Redesigning a minibinder against a phosphocarrier protein

The starting design is a helical minibinder of 91 residues, modeled with its first two helices lying against the phosphocarrier protein of [Clostridium] aminophilum. All the complexes here are computer models, and every binding outcome is a prediction drawn from them, not a measurement.

Target sequence: MISEQVILGVPEGLHLRPANRLCNIAIGFQSSITFRVRESDYNAKSVLSTLGACIRFGDTFEIRCDGPDEQEALKAMCEAVRGELT

Starting binder sequence: DLLIEKQAAKVEALLLKAFDKAESPAEERVLESIAWKLVRAMNPELSVSEKVRLVEEAHDEYVNNLDTKSKDAKEFLKHLERLIELIKAQQ

The two are predicted to dock like this:
Amino acid sequence: MISEQVILGVPEGLHLRPANRLCNIAIGFQSSITFRVRESDYNAKSVLSTLGACIRFGDTFEIRCDGPDEQEALKAMCEAVRGELT
Amino acid sequence: DLLIEKQAAKVEALLLKAFDKAESPAEERVLESIAWKLVRAMNPELSVSEKVRLVEEAHDEYVNNLDTKSKDAKEFLKHLERLIELIKAQQ
């Protein structure tokens, strides 16, 4: 399991459209991928879970990846969260 | 409950399909409003009746605001109704 603290770089926040884009990236990996926000865990592979995390522009949260492709998963998710979801 | 989780995942997939096919910003706003009701229904601290009410409200919002005649719409509403039935069975 590996993890990284990130800051959301998506100006509109993780509403449904950017949450769906992030989820589609997450689903491409075998590893489990979770967001840790305010002591709660959310499933990055579920768009409804991701939406419910209520992550806003500039919020800090943790991405956790656990599995055979965890390094690639963490890299892709961090890049997406930082700015590729607009 | 594994059955509820599987049914919720099917509902989520169909919601996203509808969102990707939305033809206007107004349709997108309705579908996002539906998504938020489903998110609220996922709260494990809610009673069965509160969860059912939220999913029923999501169903009604779809019927009142979106086309219900397409194959995709019929499939989504069918799976919402199934989700409601599975949640009720927890009582």

The binder covers two stretches of the target, one running from His15 to Asn20 and the other from Lys45 to Cys54, each part helix and part loop. Its first helix presents Glu12, Leu16 and Phe19, and its second presents Glu28, Glu32, Ala35, Trp36, Leu38, Val39 and Met42. Every replacement below is made in the binder, and each design is built from the running best and compared with it.

1. What does Leu16→Val do? The binder's Leu16, in the first helix, rests against the target's Asn20 and Val47. Predicted binding is stronger, and this design becomes the running best. Val16 keeps only the Val47 contact, while the binder's Glu32 now lies against the target's His15 and its Val39 loses the target's Leu51. The shorter side chain may let the helices settle a little differently.

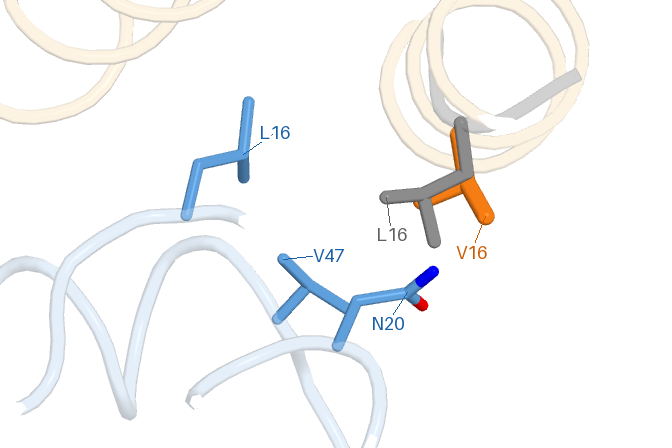
Leu16→Val beside the target's Leu16, Asn20 and Val47, with the old side chain in gray, the new one in orange and target residues in blue. Throughout, dashed lines are the polar contacts of just the one model drawn; the description keeps to bonds found in a majority of the models.

2. How does the binder take Phe19→Leu together with Ala35→Phe? Phe19 lies on the target's Leu16 and Arg17, and Ala35, in the second helix, touches that same leucine. The pair is strongly disfavored by the calculation, which finds no reliable arrangement of the complex. A phenyl ring may not fit where a methyl group sat, though this design cannot separate the two changes.

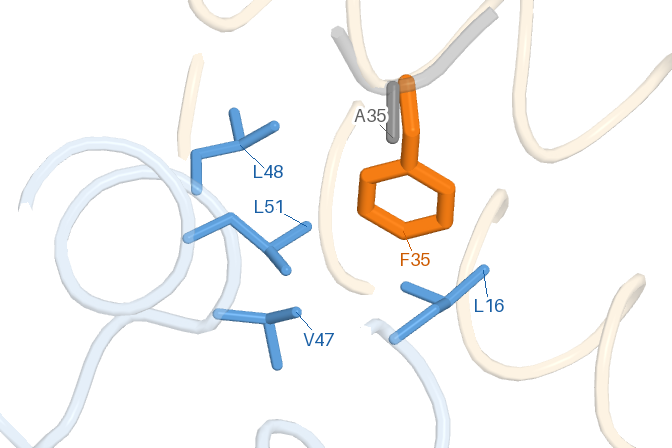
Ala35→Phe near the target's Leu16, Val47, Leu48 and Leu51.

3. Does Leu2→His matter? Leu2 sits at the beginning of the first helix and has no lasting contact with the target. Predicted binding is essentially unchanged, so the running best stands. Histidine stays out of the interface too, which probably explains the indifference.

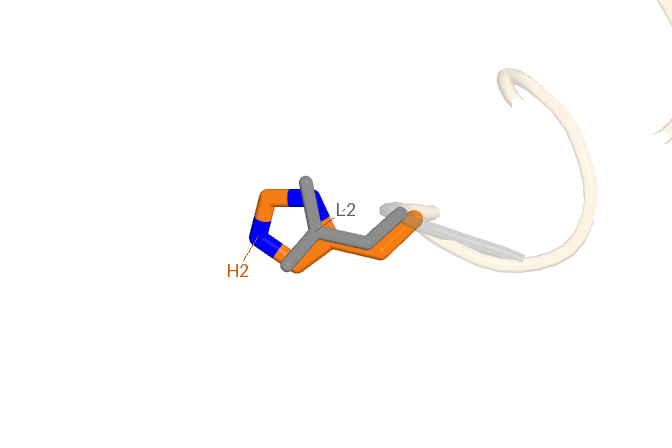
Leu2→His, with no target residue near enough to draw.

4. What comes of Asp20→Ser with Glu32→Phe? In the running best, Asp20 hydrogen-bonds to the target's Asn20. Glu32 lies against the target's His15 and Leu16, hydrogen-bonding to the histidine and to the leucine's backbone. Predicted binding is far weaker, and the model cannot place the binder with confidence. Phenylalanine can make neither of the glutamate's bonds, and the shorter serine may add to the loss.

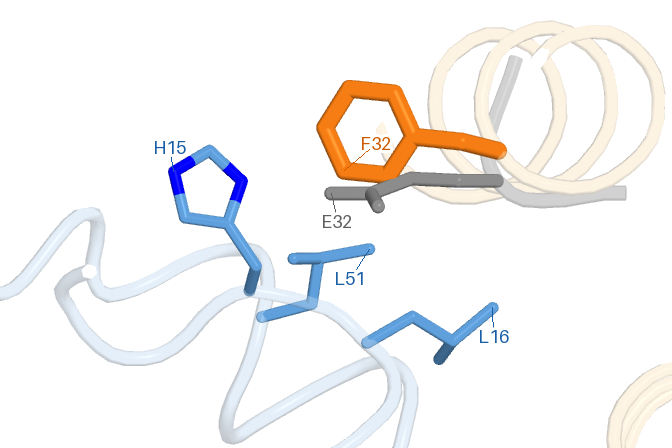
Glu32→Phe beside the target's His15, Leu16 and Leu51.

5. What about Asp1→Ser and Leu80→Met? Asp1 is at the binder's amino terminus and Leu80 is in its fourth helix, and neither steadily touches the target. The calculation favors this design, and both replacements are carried forward. The new residues also stay clear of the interface, although the binder's Val39 regains the target's Leu51. The contacts do not show how these changes help, or which is responsible.

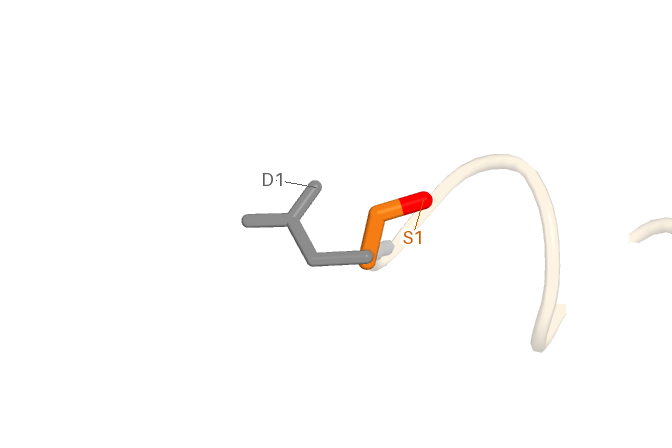
Asp1→Ser, with no target residue close enough to show.

6. How do Glu32→Arg and Ala35→Met fare? Glu32 bonds to the target's His15 and Leu16 backbone, while Ala35 sits against the same leucine. Together they are predicted to weaken binding greatly. Arg32 finds no steady partner, and Met35 touches the target's Leu51 instead. The first helix is affected as well: Val16 trades the target's Val47 for Asn20, Phe19 loses Arg17, and Asp20 loses its hydrogen bond. Lost polar bonds and added bulk may both be shifting the binder.

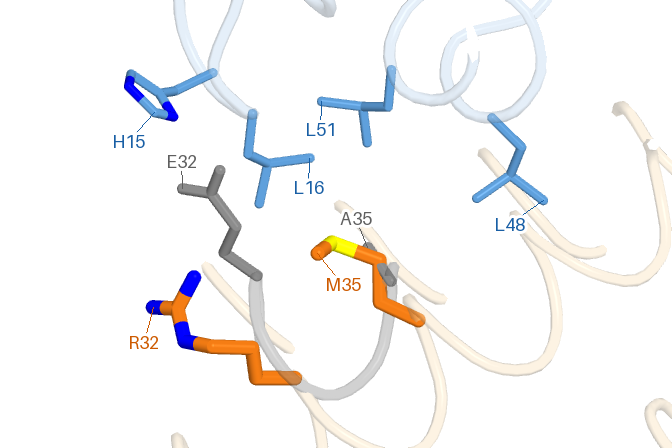
Ala35→Met and Glu32→Arg among the target's His15, Leu16, Leu48 and Leu51.

7. What happens with Glu28→Lys and Glu32→Arg? Glu28 forms a salt bridge with the target's Arg17, one helical turn from where Glu32 meets the target's His15 and Leu16. Predicted binding is much weaker, with no dependable pose. Both acids have become bases, so a likely reason is that positive charge now faces the arginine and the neighboring hydrogen bonds have lost their acceptor.

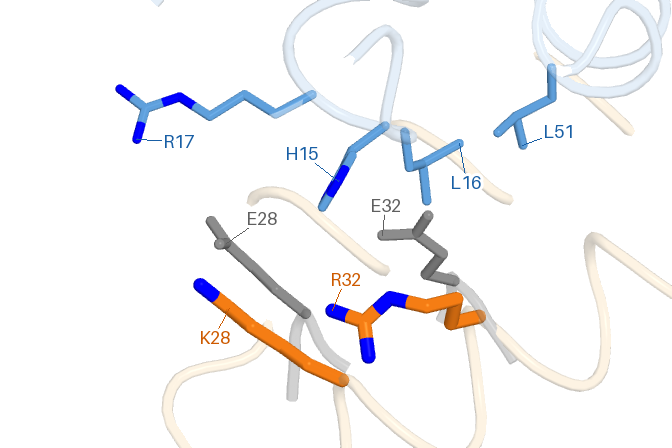
Glu32→Arg and Glu28→Lys near the target's His15, Leu16, Arg17 and Leu51.

8. What is the effect of combining Phe19→Leu, Glu32→Gln and Leu38→Ala? Phe19 covers the target's Leu16 and Arg17, Glu32 bonds to its His15 and Leu16, and Leu38 meets its Leu48. The calculation disfavors the combination. Leu19 keeps the old contacts, adds the target's Asn20 and hydrogen-bonds to Arg17 through its backbone, and Ala38 still reaches Leu48. Gln32 keeps the bond to the target's backbone but not the one to His15, and the binder's Trp36 slips off Gly52. The missing histidine bond is a plausible cost, as is the smaller side chain at 38.

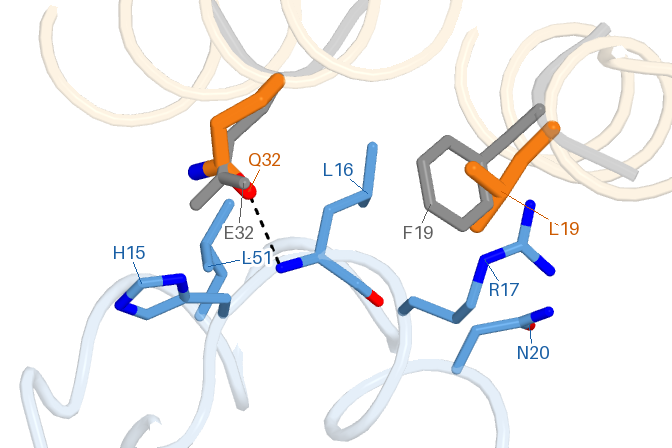
Glu32→Gln and Phe19→Leu with the target's His15, Leu16, Arg17, Asn20 and Leu51.

9. Where do Glu28→Asp, Glu32→Val and Leu38→Phe lead? The original residues engage the target's Arg17, its His15 and Leu16, and its Leu48, respectively. Predicted binding is far weaker, and no convincing complex emerges. Valine cannot hydrogen-bond through its side chain, aspartate has less reach, and phenylalanine needs more room, so any of them could contribute.

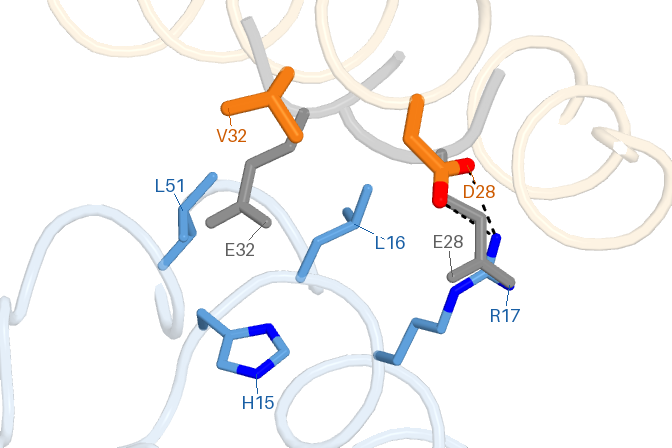
Glu32→Val and Glu28→Asp by the target's His15, Leu16, Arg17 and Leu51.

10. What do Glu12→Lys and Val39→Ile do? Glu12 nestles against the target's Ser46, Val47 and Leu48, hydrogen-bonding to the serine and the valine's backbone. Val39 touches the target's Leu48 and Leu51. This design is heavily disfavored by the calculation, and its placement is uncertain. Glu12 sits where a target helix begins, a spot whose free backbone NH groups typically welcome a carboxylate. Lysine probably cannot fill that role, though the isoleucine's share is unknown.

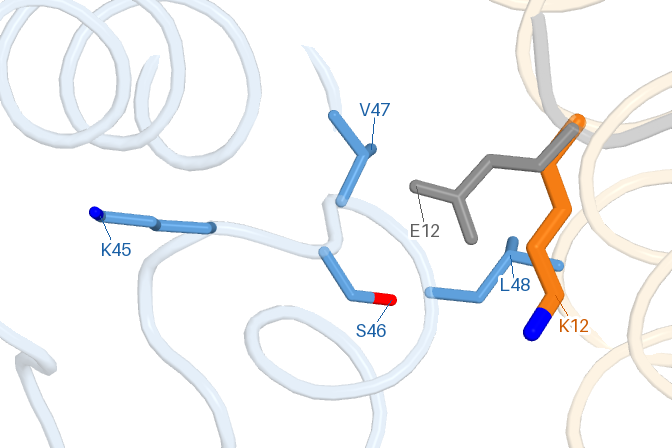
Glu12→Lys laid onto the earlier design's pose, beside the target's Lys45, Ser46, Val47 and Leu48.

11. How does the interface respond to Glu12→Phe, Glu32→Phe and Val39→Met? The glutamates bond to the target's Ser46 and Val47 and to its His15 and Leu16, while Val39 lies on its Leu48 and Leu51. The three are predicted to weaken binding sharply, leaving no trustworthy pose. Extra hydrophobic surface seems a poor substitute for hydrogen bonds at these polar sites.

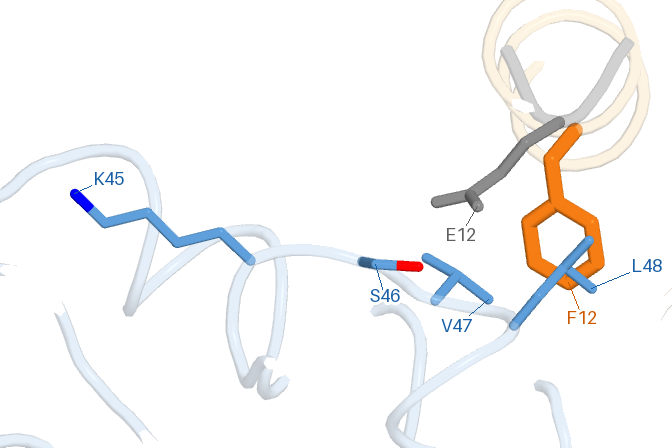
Glu12→Phe superimposed on the earlier design's pose, near the target's Lys45, Ser46, Val47 and Leu48.

12. What does Glu32→Asp do on its own? Glu32 reaches both the target's His15 and its Leu16, and aspartate offers the same charge on a chain one carbon shorter. Predicted binding is weaker. Asp32 still touches the leucine and bonds to its backbone, but it loses His15 entirely, and the binder's Trp36 again leaves Gly52. This isolated change suggests that length matters here, and charge alone is not enough.

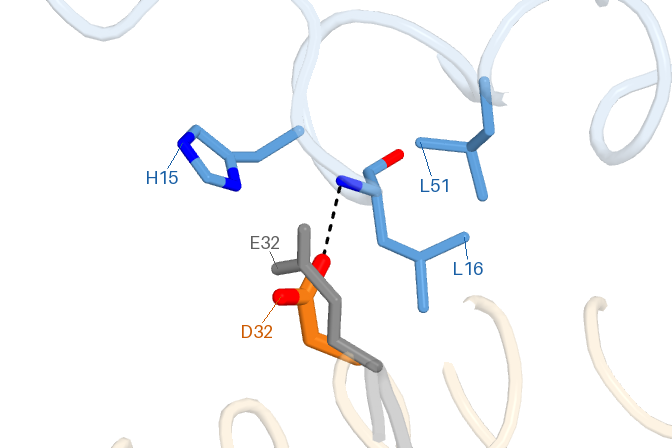
Glu32→Asp next to the target's His15, Leu16 and Leu51.

13. What follows from Glu12→Gln, Glu28→Gln and Glu32→Lys? These glutamates face the target's Ser46 and Val47, its Arg17, and its His15 and Leu16, in that order. The calculation strongly disfavors the design and settles on no clear binding mode. Glutamine preserves shape without charge and lysine reverses the charge, so the result hints that the acidic groups matter collectively.

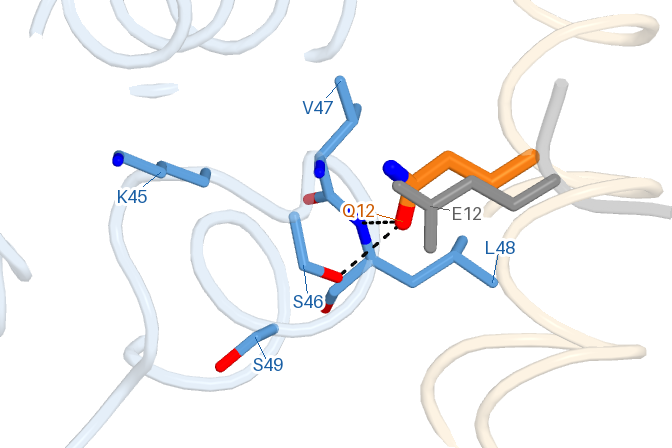
Glu12→Gln beside the target's Lys45, Ser46, Val47, Leu48 and Ser49.

14. How does Phe19→Leu do alongside Trp36→Tyr? Phe19 rests on the target's Leu16 and Arg17, and Trp36 spreads across its Leu51, Gly52 and Cys54. Predicted binding stays about level, and neither replacement is kept. Leu19 again adds the target's Asn20 and a backbone bond to Arg17, while the smaller Tyr36 retains only Leu51 and the binder's Asp20 loses its hydrogen bond. Gains and losses may cancel, or each may be minor.

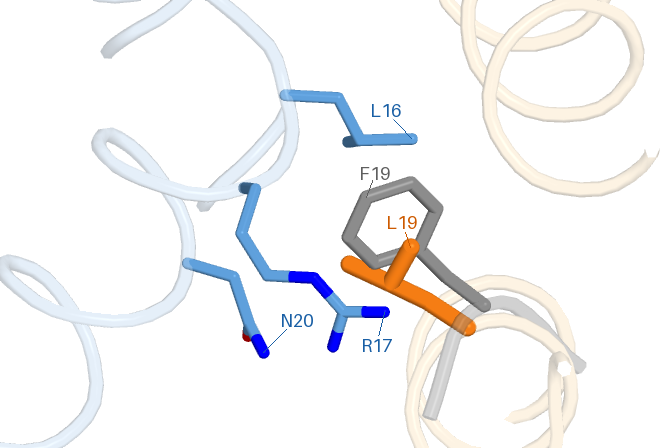
Phe19→Leu against the target's Leu16, Arg17 and Asn20.

15. Do Leu15→Met and Leu31→Ile make a difference? The binder's Leu15 only grazes the target's Leu48, and its Leu31 just brushes the target's Leu16. The calculation shows no real preference, and the running best stays. Met15 settles against both target leucines, while Ile31 remains marginal. Extra contact at position 15 does not appear to pay off in this pairing.

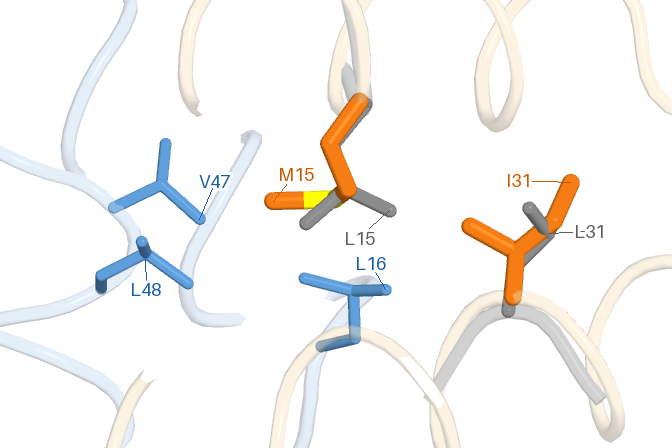
Leu15→Met and Leu31→Ile near the target's Leu16, Val47 and Leu48.

16. What results from Glu28→Gln with Glu32→Ile? Glu28 pairs with the target's Arg17, and Glu32 bonds to its His15 and Leu16. Predicted binding is much weaker. Gln28 hardly reaches the arginine and Ile32 makes no lasting contact. The binder's Ala35 and Asp20 lose their partners, while its Val16 picks up the target's Asn20 and its Met42 picks up Ser49. Without the two acids, this part of the second helix seems to lose its hold.

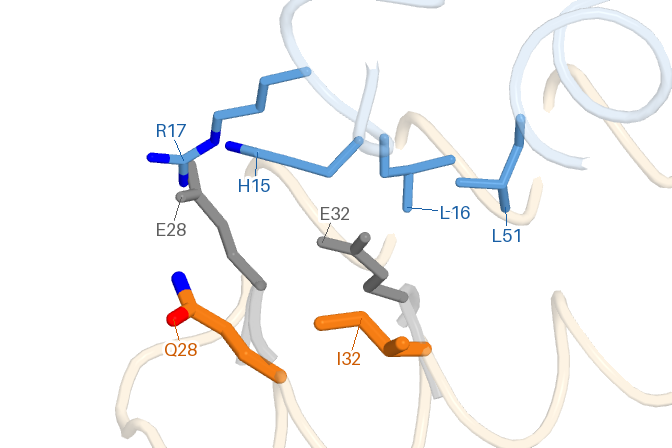
Glu32→Ile and Glu28→Gln with the target's His15, Leu16, Arg17 and Leu51.

17. What does Ala35→Arg do by itself? The alanine's methyl group sits against the target's Leu16. The replacement is predicted to weaken binding severely, and the binder has no well-defined position. A long, charged side chain probably finds neither room nor a partner on this hydrophobic patch. Phenylalanine and methionine here also belonged to strongly disfavored designs, which points to size as a shared problem.

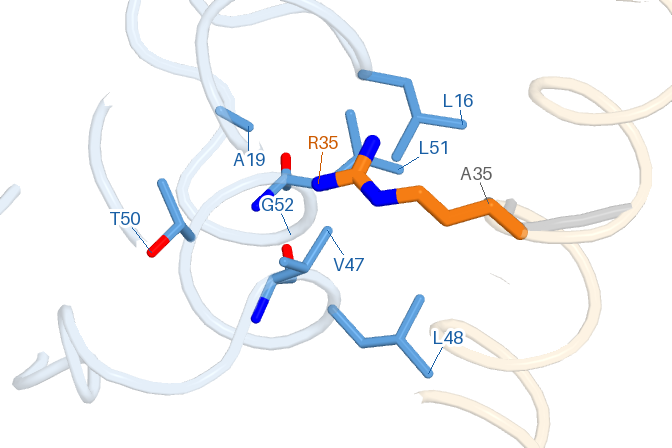
Ala35→Arg laid onto the earlier design's pose, among target residues including Leu16, Val47, Leu48 and Leu51.

18. What do Phe19→Leu, Lys21→Ala and Glu56→Gln add up to? Phe19 touches the target's Leu16 and Arg17, whereas Lys21 in the first helix and Glu56 in the third have no steady target contact. Predicted binding is stronger, and all three enter the running best. Leu19 once more adds the target's Asn20 and the backbone bond to Arg17, while Ala21 and Gln56 remain outside the interface. The leucine may fit better here, but it is never tested alone and its earlier designs were no improvement, so the credit stays with the group.

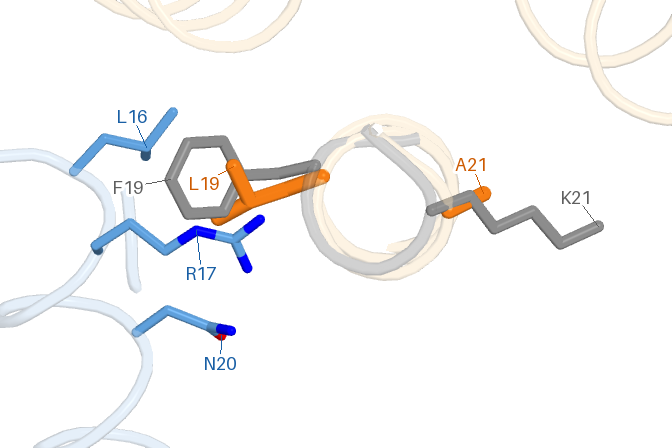
Phe19→Leu and Lys21→Ala, shown with the target's Leu16, Arg17 and Asn20.

19. What happens with Leu19→Lys? The binder's Leu19 lies against the target's Leu16, Arg17 and Asn20, with its backbone bonded to the arginine. The calculation strongly disfavors the change. The binder adopts a different pose, in which Lys19 touches the target's Leu48 instead. A positive charge beside Arg17, in place of a hydrophobic side chain, probably makes the original arrangement unfavorable.

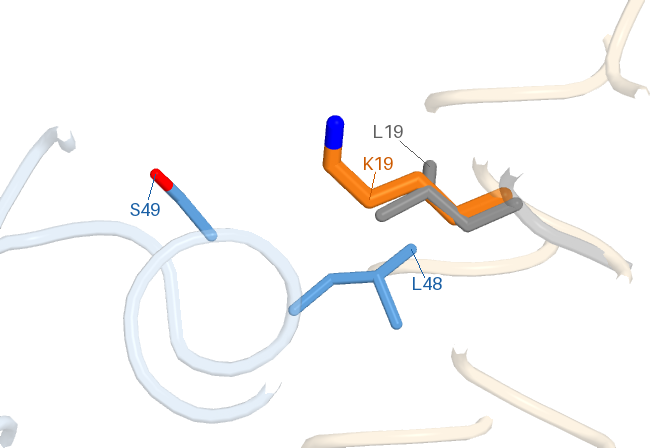
Leu19→Lys with the old binder laid onto the new pose, near the target's Leu48 and Ser49.

The best design overall is number 18, which carries Asp1→Ser, Leu16→Val, Phe19→Leu, Lys21→Ala, Glu56→Gln and Leu80→Met. Its predicted binding is far stronger than that of the starting design, and its interface is modeled with confidence.

Final binder sequence: SLLIEKQAAKVEALLVKALDAAESPAEERVLESIAWKLVRAMNPELSVSEKVRLVQEAHDEYVNNLDTKSKDAKEFLKHMERLIELIKAQQ

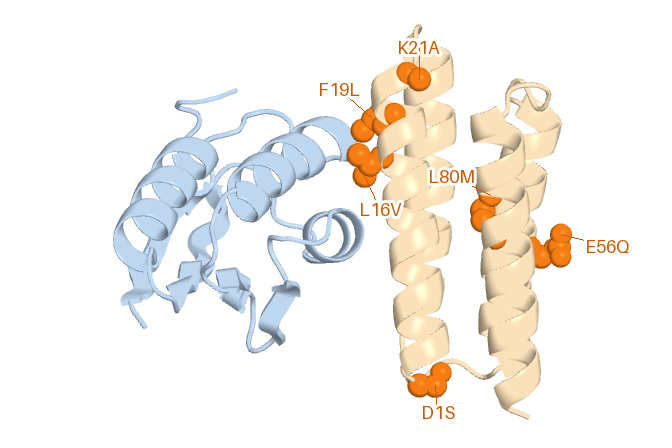
The whole final complex, with the target in pale blue, the binder in pale orange and the side chains that differ from the start as orange spheres.

Against this target, the predictions favor a hydrophobic center flanked by well-placed acids. The binder's Glu12 bonds to the target's Ser46 and Val47 backbone, its Glu28 pairs with Arg17, and its Glu32 reaches His15. The case for glutamate is clearest at 32, where even aspartate is disfavored. Every design that changes 12 or 28 is strongly disfavored too, though always with other replacements present.

In the center, the predictions favor modest nonpolar side chains: valine at 16 against the target's Val47, alanine at 35 against its Leu16, and leucine or phenylalanine at 19, with leucine in the best design. The binder's Leu15, Leu38, Val39 and Met42 gather around the target's Leu48, and its Trp36 covers Leu51, Gly52 and Cys54. Methionine at 15 and tyrosine at 36 appear tolerated in the pairings tried. What the predictions advise against is removing or reversing the interface's negative charges, adding bulk at 35, and placing a positive side chain at 19, next to the target's Arg17.